# Editing a helical minibinder against a SmpA/OmlA lipoprotein

A protein surface that mixes oily and charged side chains poses an awkward chemical problem. Covering the oily groups is favorable, but pulling water away from the charges beside them costs energy. The site considered here, on a SmpA/OmlA domain-containing lipoprotein from Flavobacteriaceae, spreads such a mixture across strands and loops. The binder has 86 residues and meets it with two helices.

Target sequence: MINENELKGKTKTEVLKLLGTPFKGAITNVWTYKKGSSNELEAEITVYFDPENGKVLLTDCETV

Starting binder: SKKKKKLYEKTLRKLLRPAKKIIEPLEDILLSIVDKIVKKAGGDGNSKLRSFLIKLVAKFLGIVHKILVDIAKKIAKKVVKKVFNN

The two are predicted to dock like this:
């Protein structure tokens, strides 16, 4: 699992290099990534960009 | 302090989850409308119209998200101030 602190303060370009294209929200400041869809609990990782500076504000991990 | 930062981020994360629940379906609806408009206006070959409409959708979603984040930041700051009496 990606460490939340590793993403904080990164730009959209940097996050694209690290995580690739998001599953959903690429035209917005709320990018969603899917993780683990096989035999484990499915989880969504959400990257919230700060609209003021365009950098990662927070990340969040939810199970579906 | 470290305790203040942890409470701020925990509170902000809790408030950003409902913001996501607003943004994601709104994006879906608006992009569906863009697809319908482009199809009626000349079909799949009108890439300039599609690009223009997607830019408008992106701007609108950016404004909505900024409002939601600004509110969330204000609430999170008030929560931290109330708990730490500052």

All structures and outcomes are computed, by comparing predicted interfaces, rather than measured. Each variant makes one edit to the working design, meaning the best binder so far.

## I54V

The I54V variant is predicted to keep the affinity of the working design. In helix 2, isoleucine only grazes the target's I27, while the smaller valine rests against it. That closer hydrophobic contact brings no clear benefit, so I54 stays.

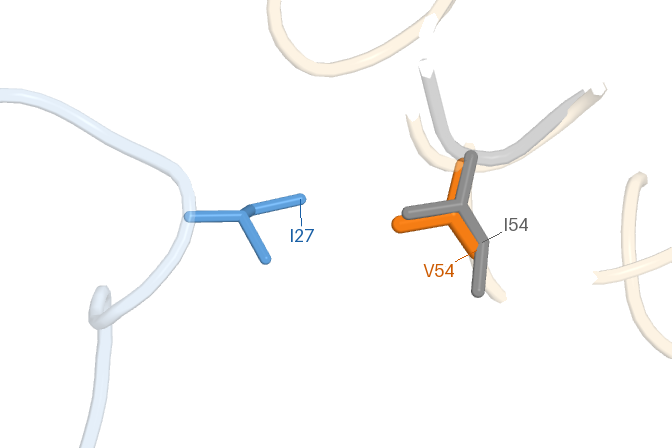
I54V beside the target's I27, with the old side chain gray, the new one orange and the target blue. The close-ups each come from a single predicted structure, whose polar contacts are dashed; the text counts only contacts that most of the models share.

## P25K

With P25K in place, the modelled binder outperforms the working design. Neither residue touches the target steadily, and the binder's R17 and L61 lose some packing, so the contacts do not explain the gain. One possibility is that removing proline, which cannot donate a backbone hydrogen bond, steadies helix 1. P25K is carried forward.

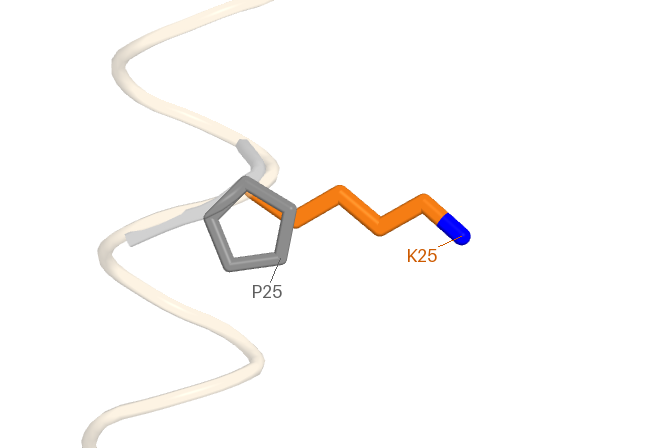
P25K, with no target residue close enough to draw.

## L16F

If you make L16F, predicted binding stays put. This helix 1 position keeps its packing and backbone hydrogen bond with the target's Y48, and the ring also reaches the target's L57 and L58. However, the binder's L12 and K73 lose touch with L57, suggesting an even trade. L16 stays.

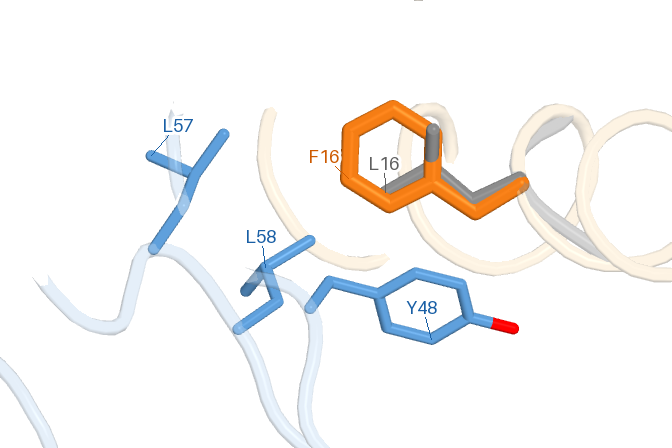
L16F with the target's Y48, L57 and L58.

## S32D

Our calculations indicate that S32D is neutral toward complex formation. Neither side chain at this helix 1 position makes a lasting target contact. A salt bridge appears elsewhere, between the binder's K66 and the target's E52, without evident benefit. The edit is dropped.

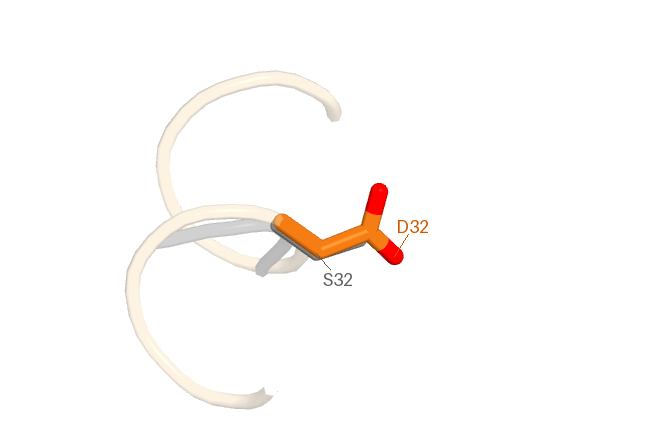
S32D, with no target residue near enough to show.

## E9D

Binding under E9D is predicted to be preserved. The shorter acid in helix 1 still pairs with the target's K8, now touches its L58, and no longer sits near the like charge of its E4. These shifts appear to matter little, and E9 remains.

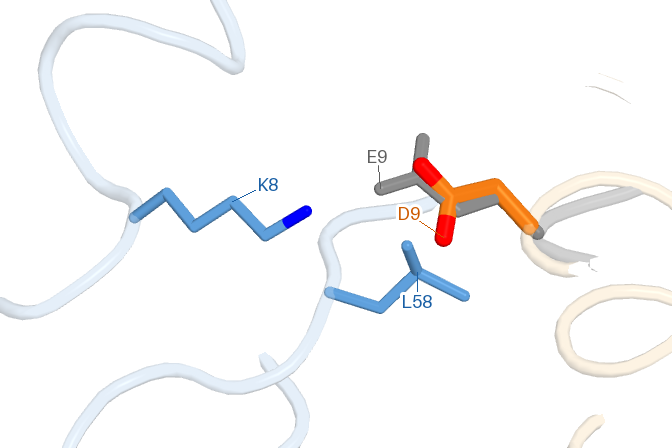
E9D with the target's K8 and L58.

## A58Y

The A58Y variant is expected to lose a great deal of affinity. Alanine in helix 2 hardly reaches the target's I27, whereas tyrosine presses on both I27 and T28. The binder's I23 and L31 lose their hold on that loop, and its K20 loses a salt bridge to the target's E62. The bulky ring may wedge the surfaces apart, and A58 is kept.

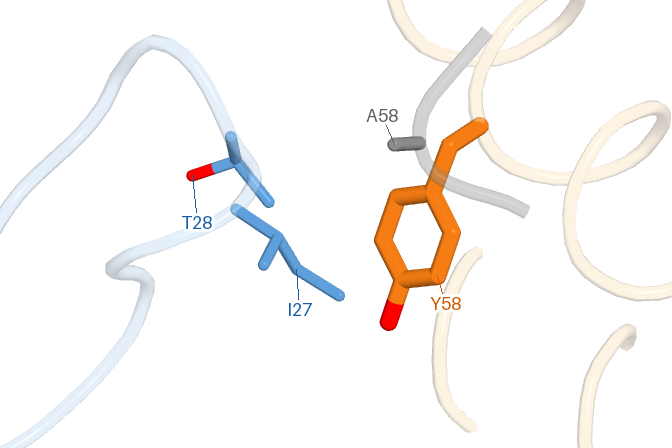
A58Y with the target's I27 and T28.

## A58E

With A58E in place, the binder matches the working design in the predictions. Like alanine, glutamate only brushes the target's I27, perhaps because it can bend away where a rigid ring cannot. The binder's H65 trades contact with the target's V30 for a hydrogen bond to the target's F49 backbone. A58 again stays.

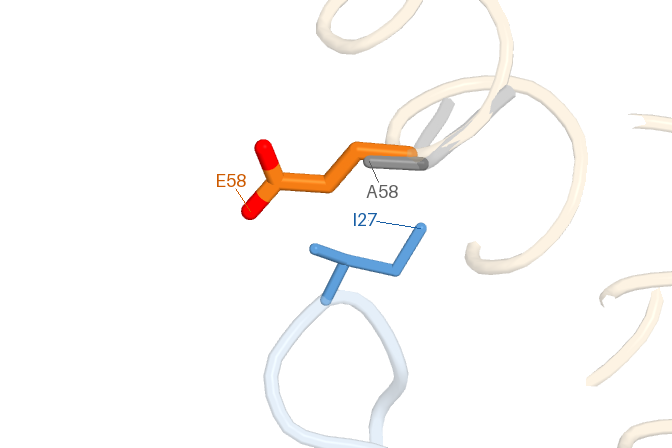
A58E beside the target's I27.

## E9K

If you make E9K, computed binding holds about level. Reversing the charge replaces a salt bridge to the target's K8 with a like-charge pairing. It also ends two such pairings, between position 9 and the target's E4 and between the binder's K5 and the target's K8. These effects may cancel, or all be weak. E9 is retained.

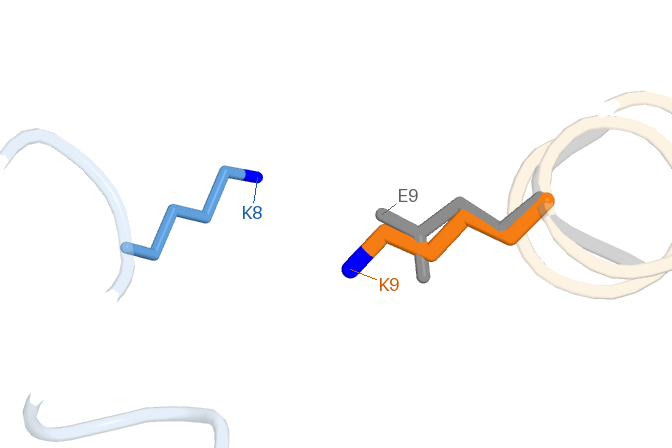
E9K beside the target's K8.

## K20N

Our calculations indicate that K20N strongly disfavors complex formation. From helix 1, lysine lies across the target's V30, T46 and Y48, hydrogen bonds to T46, and forms salt bridges with E44 and E62. Short, neutral asparagine keeps only the packing on V30 and Y48. Losing this polar network probably explains the drop, and K20 stays.

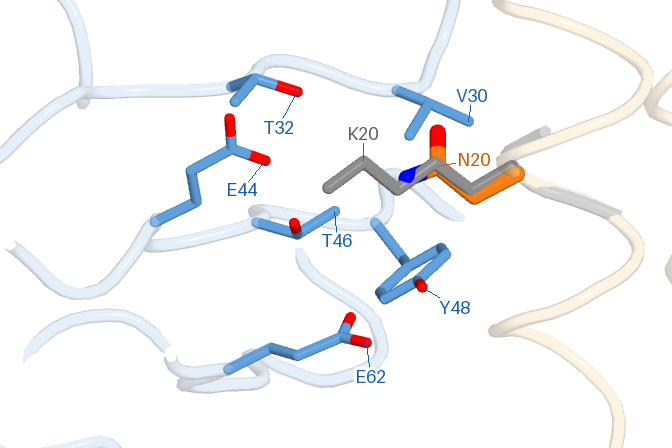
K20N with the target's V30, T32, E44, T46, Y48 and E62.

## L12V

Modelled binding under L12V is preserved. Leucine in helix 1 covers the target's L57 and L58, while valine reaches only L58. Among other shifts, the binder's R13 and K20 lose bridges to the target's D60 and E62, while its I23 and H65 find new contacts that may compensate. L12 remains.

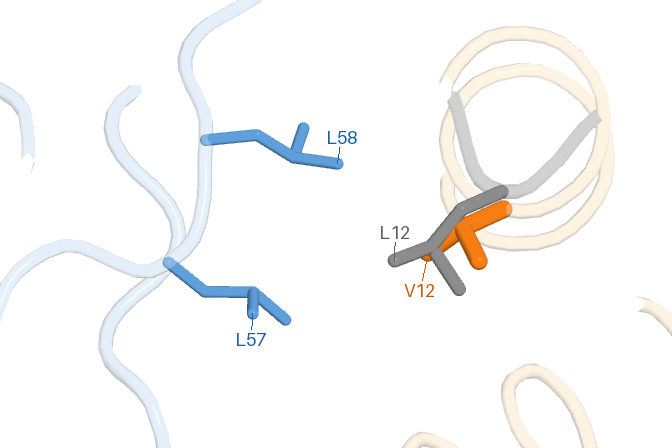
L12V with the target's L57 and L58.

## K5S

The K5S variant is predicted to retain the working design's affinity. Lysine, early in helix 1, sits near the target's positively charged K8, whereas serine has no regular partner. Any repulsion relieved is probably mild, and the binder's H65 also slips off the target's V30. K5 is kept.

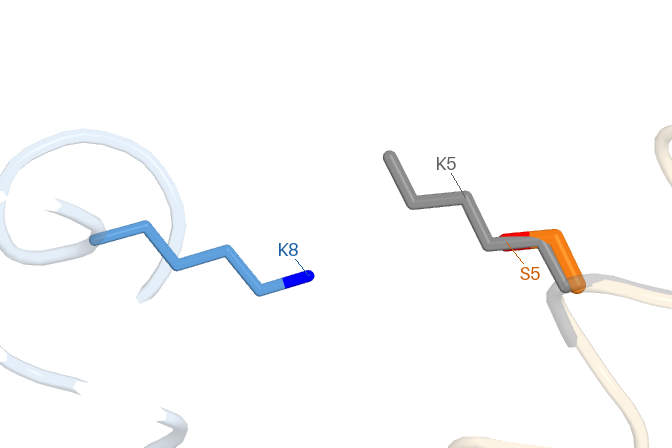
K5S near the target's K8.

## R13H

With R13H in place, the modelled binder underperforms the working design. Arginine in helix 1 bridges the target's E4 and D60, hydrogen bonds to its T59 backbone, and lies against L58 and D60. Histidine, shorter and mostly uncharged, keeps only the L58 contact. The binder's L16 and K20 lose polar contacts too, suggesting that arginine helps seat this stretch of helix. R13 stays.

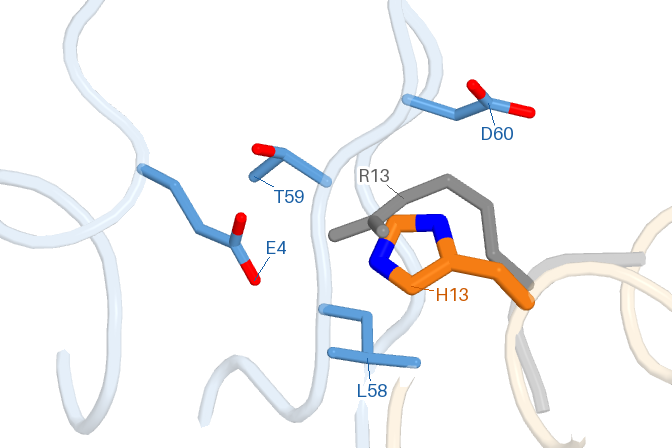
R13H with the target's E4, L58, T59 and D60.

## E27M

If you make E27M, predicted binding is essentially unchanged. Glutamate in helix 1 leans on the target's I27 and T28, while methionine shifts along that loop to K24, G25 and I27. The bridge from the binder's K20 to the target's E62 also disappears. The oilier side chain offers no net advantage and is not adopted.

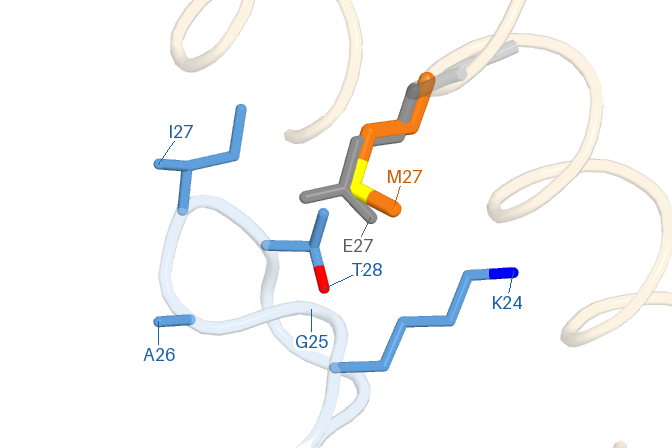
E27M with the target's K24, G25, A26, I27 and T28.

## L16D

Our calculations indicate that L16D heavily disfavors complex formation. Aspartate still touches the target's Y48, but the backbone hydrogen bond is gone, and the binder's R13, R17 and K20 lose contacts with the target's D60 or E62. Since phenylalanine is tolerated here, the likely problem is placing a negative charge on a hydrophobic patch bordered by acids. L16 is retained.

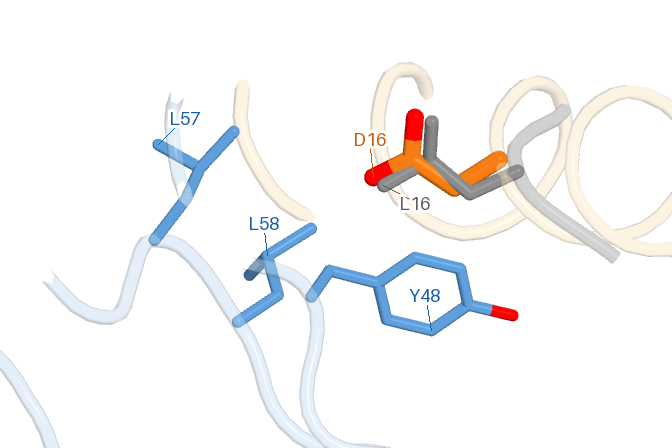
L16D with the target's Y48, L57 and L58.

## H65Y

Binding under H65Y is predicted to improve. Like histidine, tyrosine in helix 2 nestles against the target's N29, V30 and P51, and it adds a hydrogen bond to the F49 backbone. The binder's K66 also gains a salt bridge to the target's E52. Similar bonds appear separately in neutral variants, so the larger ring's fit may contribute as well. H65Y is carried forward.

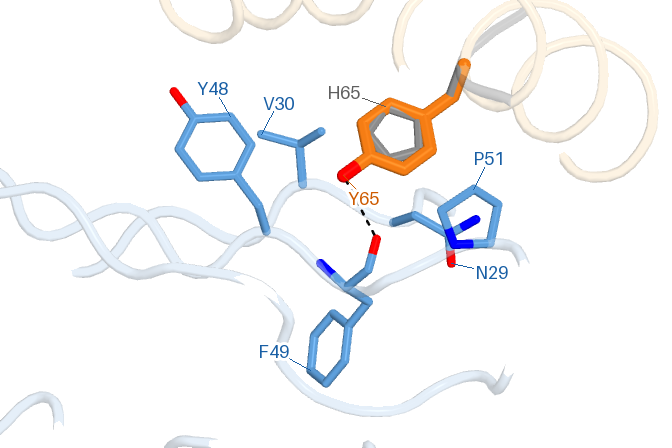
H65Y with the target's N29, V30, Y48, F49 and P51.

## K48P

The K48P variant is expected to keep the working design's affinity. Neither residue engages the target consistently. Proline often disrupts helices, but may be tolerated this early in helix 2. K48 stays.

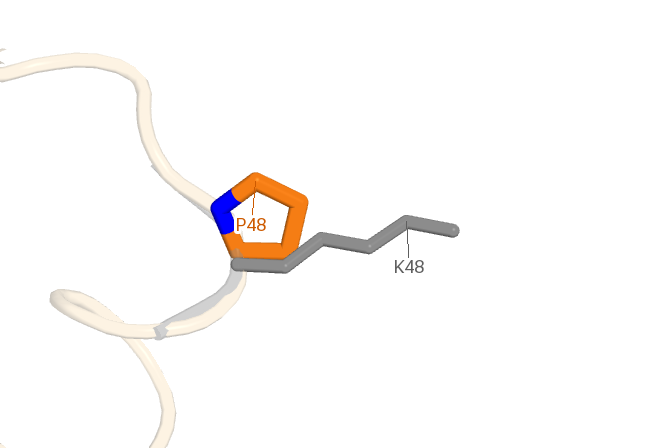
K48P, with no target residue close enough to appear.

## The resulting design

The best design carries P25K and H65Y, and is predicted to bind far better than the start, with a confidently modelled interface.

Final binder: SKKKKKLYEKTLRKLLRPAKKIIEKLEDILLSIVDKIVKKAGGDGNSKLRSFLIKLVAKFLGIVYKILVDIAKKIAKKVVKKVFNN

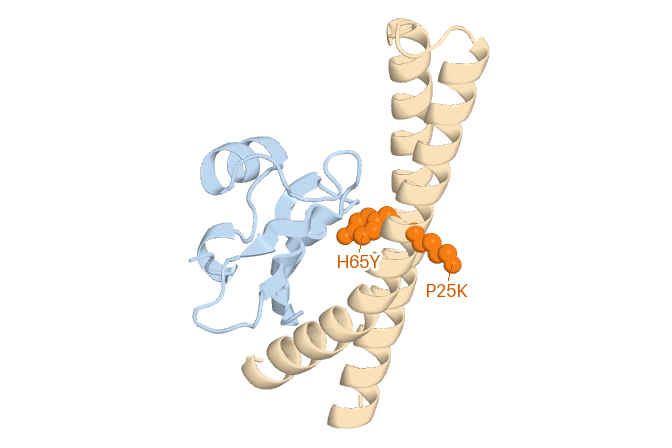
The whole final complex, target pale blue and binder pale orange, with the P25K and H65Y side chains as orange spheres.

## What this target wants from a binder

The predictions favor long, positive side chains facing the target's acids: binder R13 toward E4 and D60, and binder K20 toward E44 and E62. The binder's R17 joins this network, though it is never edited. Between R13 and K20, position 16 suits a hydrophobic residue, leucine or phenylalanine, against the target's Y48.

In helix 2, the predictions prefer tyrosine to histidine at position 65, where it combines packing with a hydrogen bond to the target's backbone. Away from the interface, they prefer lysine to proline at binder position 25. Positions 5, 9, 12, 27, 32, 48 and 54 tolerate the edits tried.

The changes to avoid, according to these calculations, are shorter, uncharged residues at binder positions 13 and 20, an acid at 16, and a bulky ring at 58 beside the target's I27 and T28.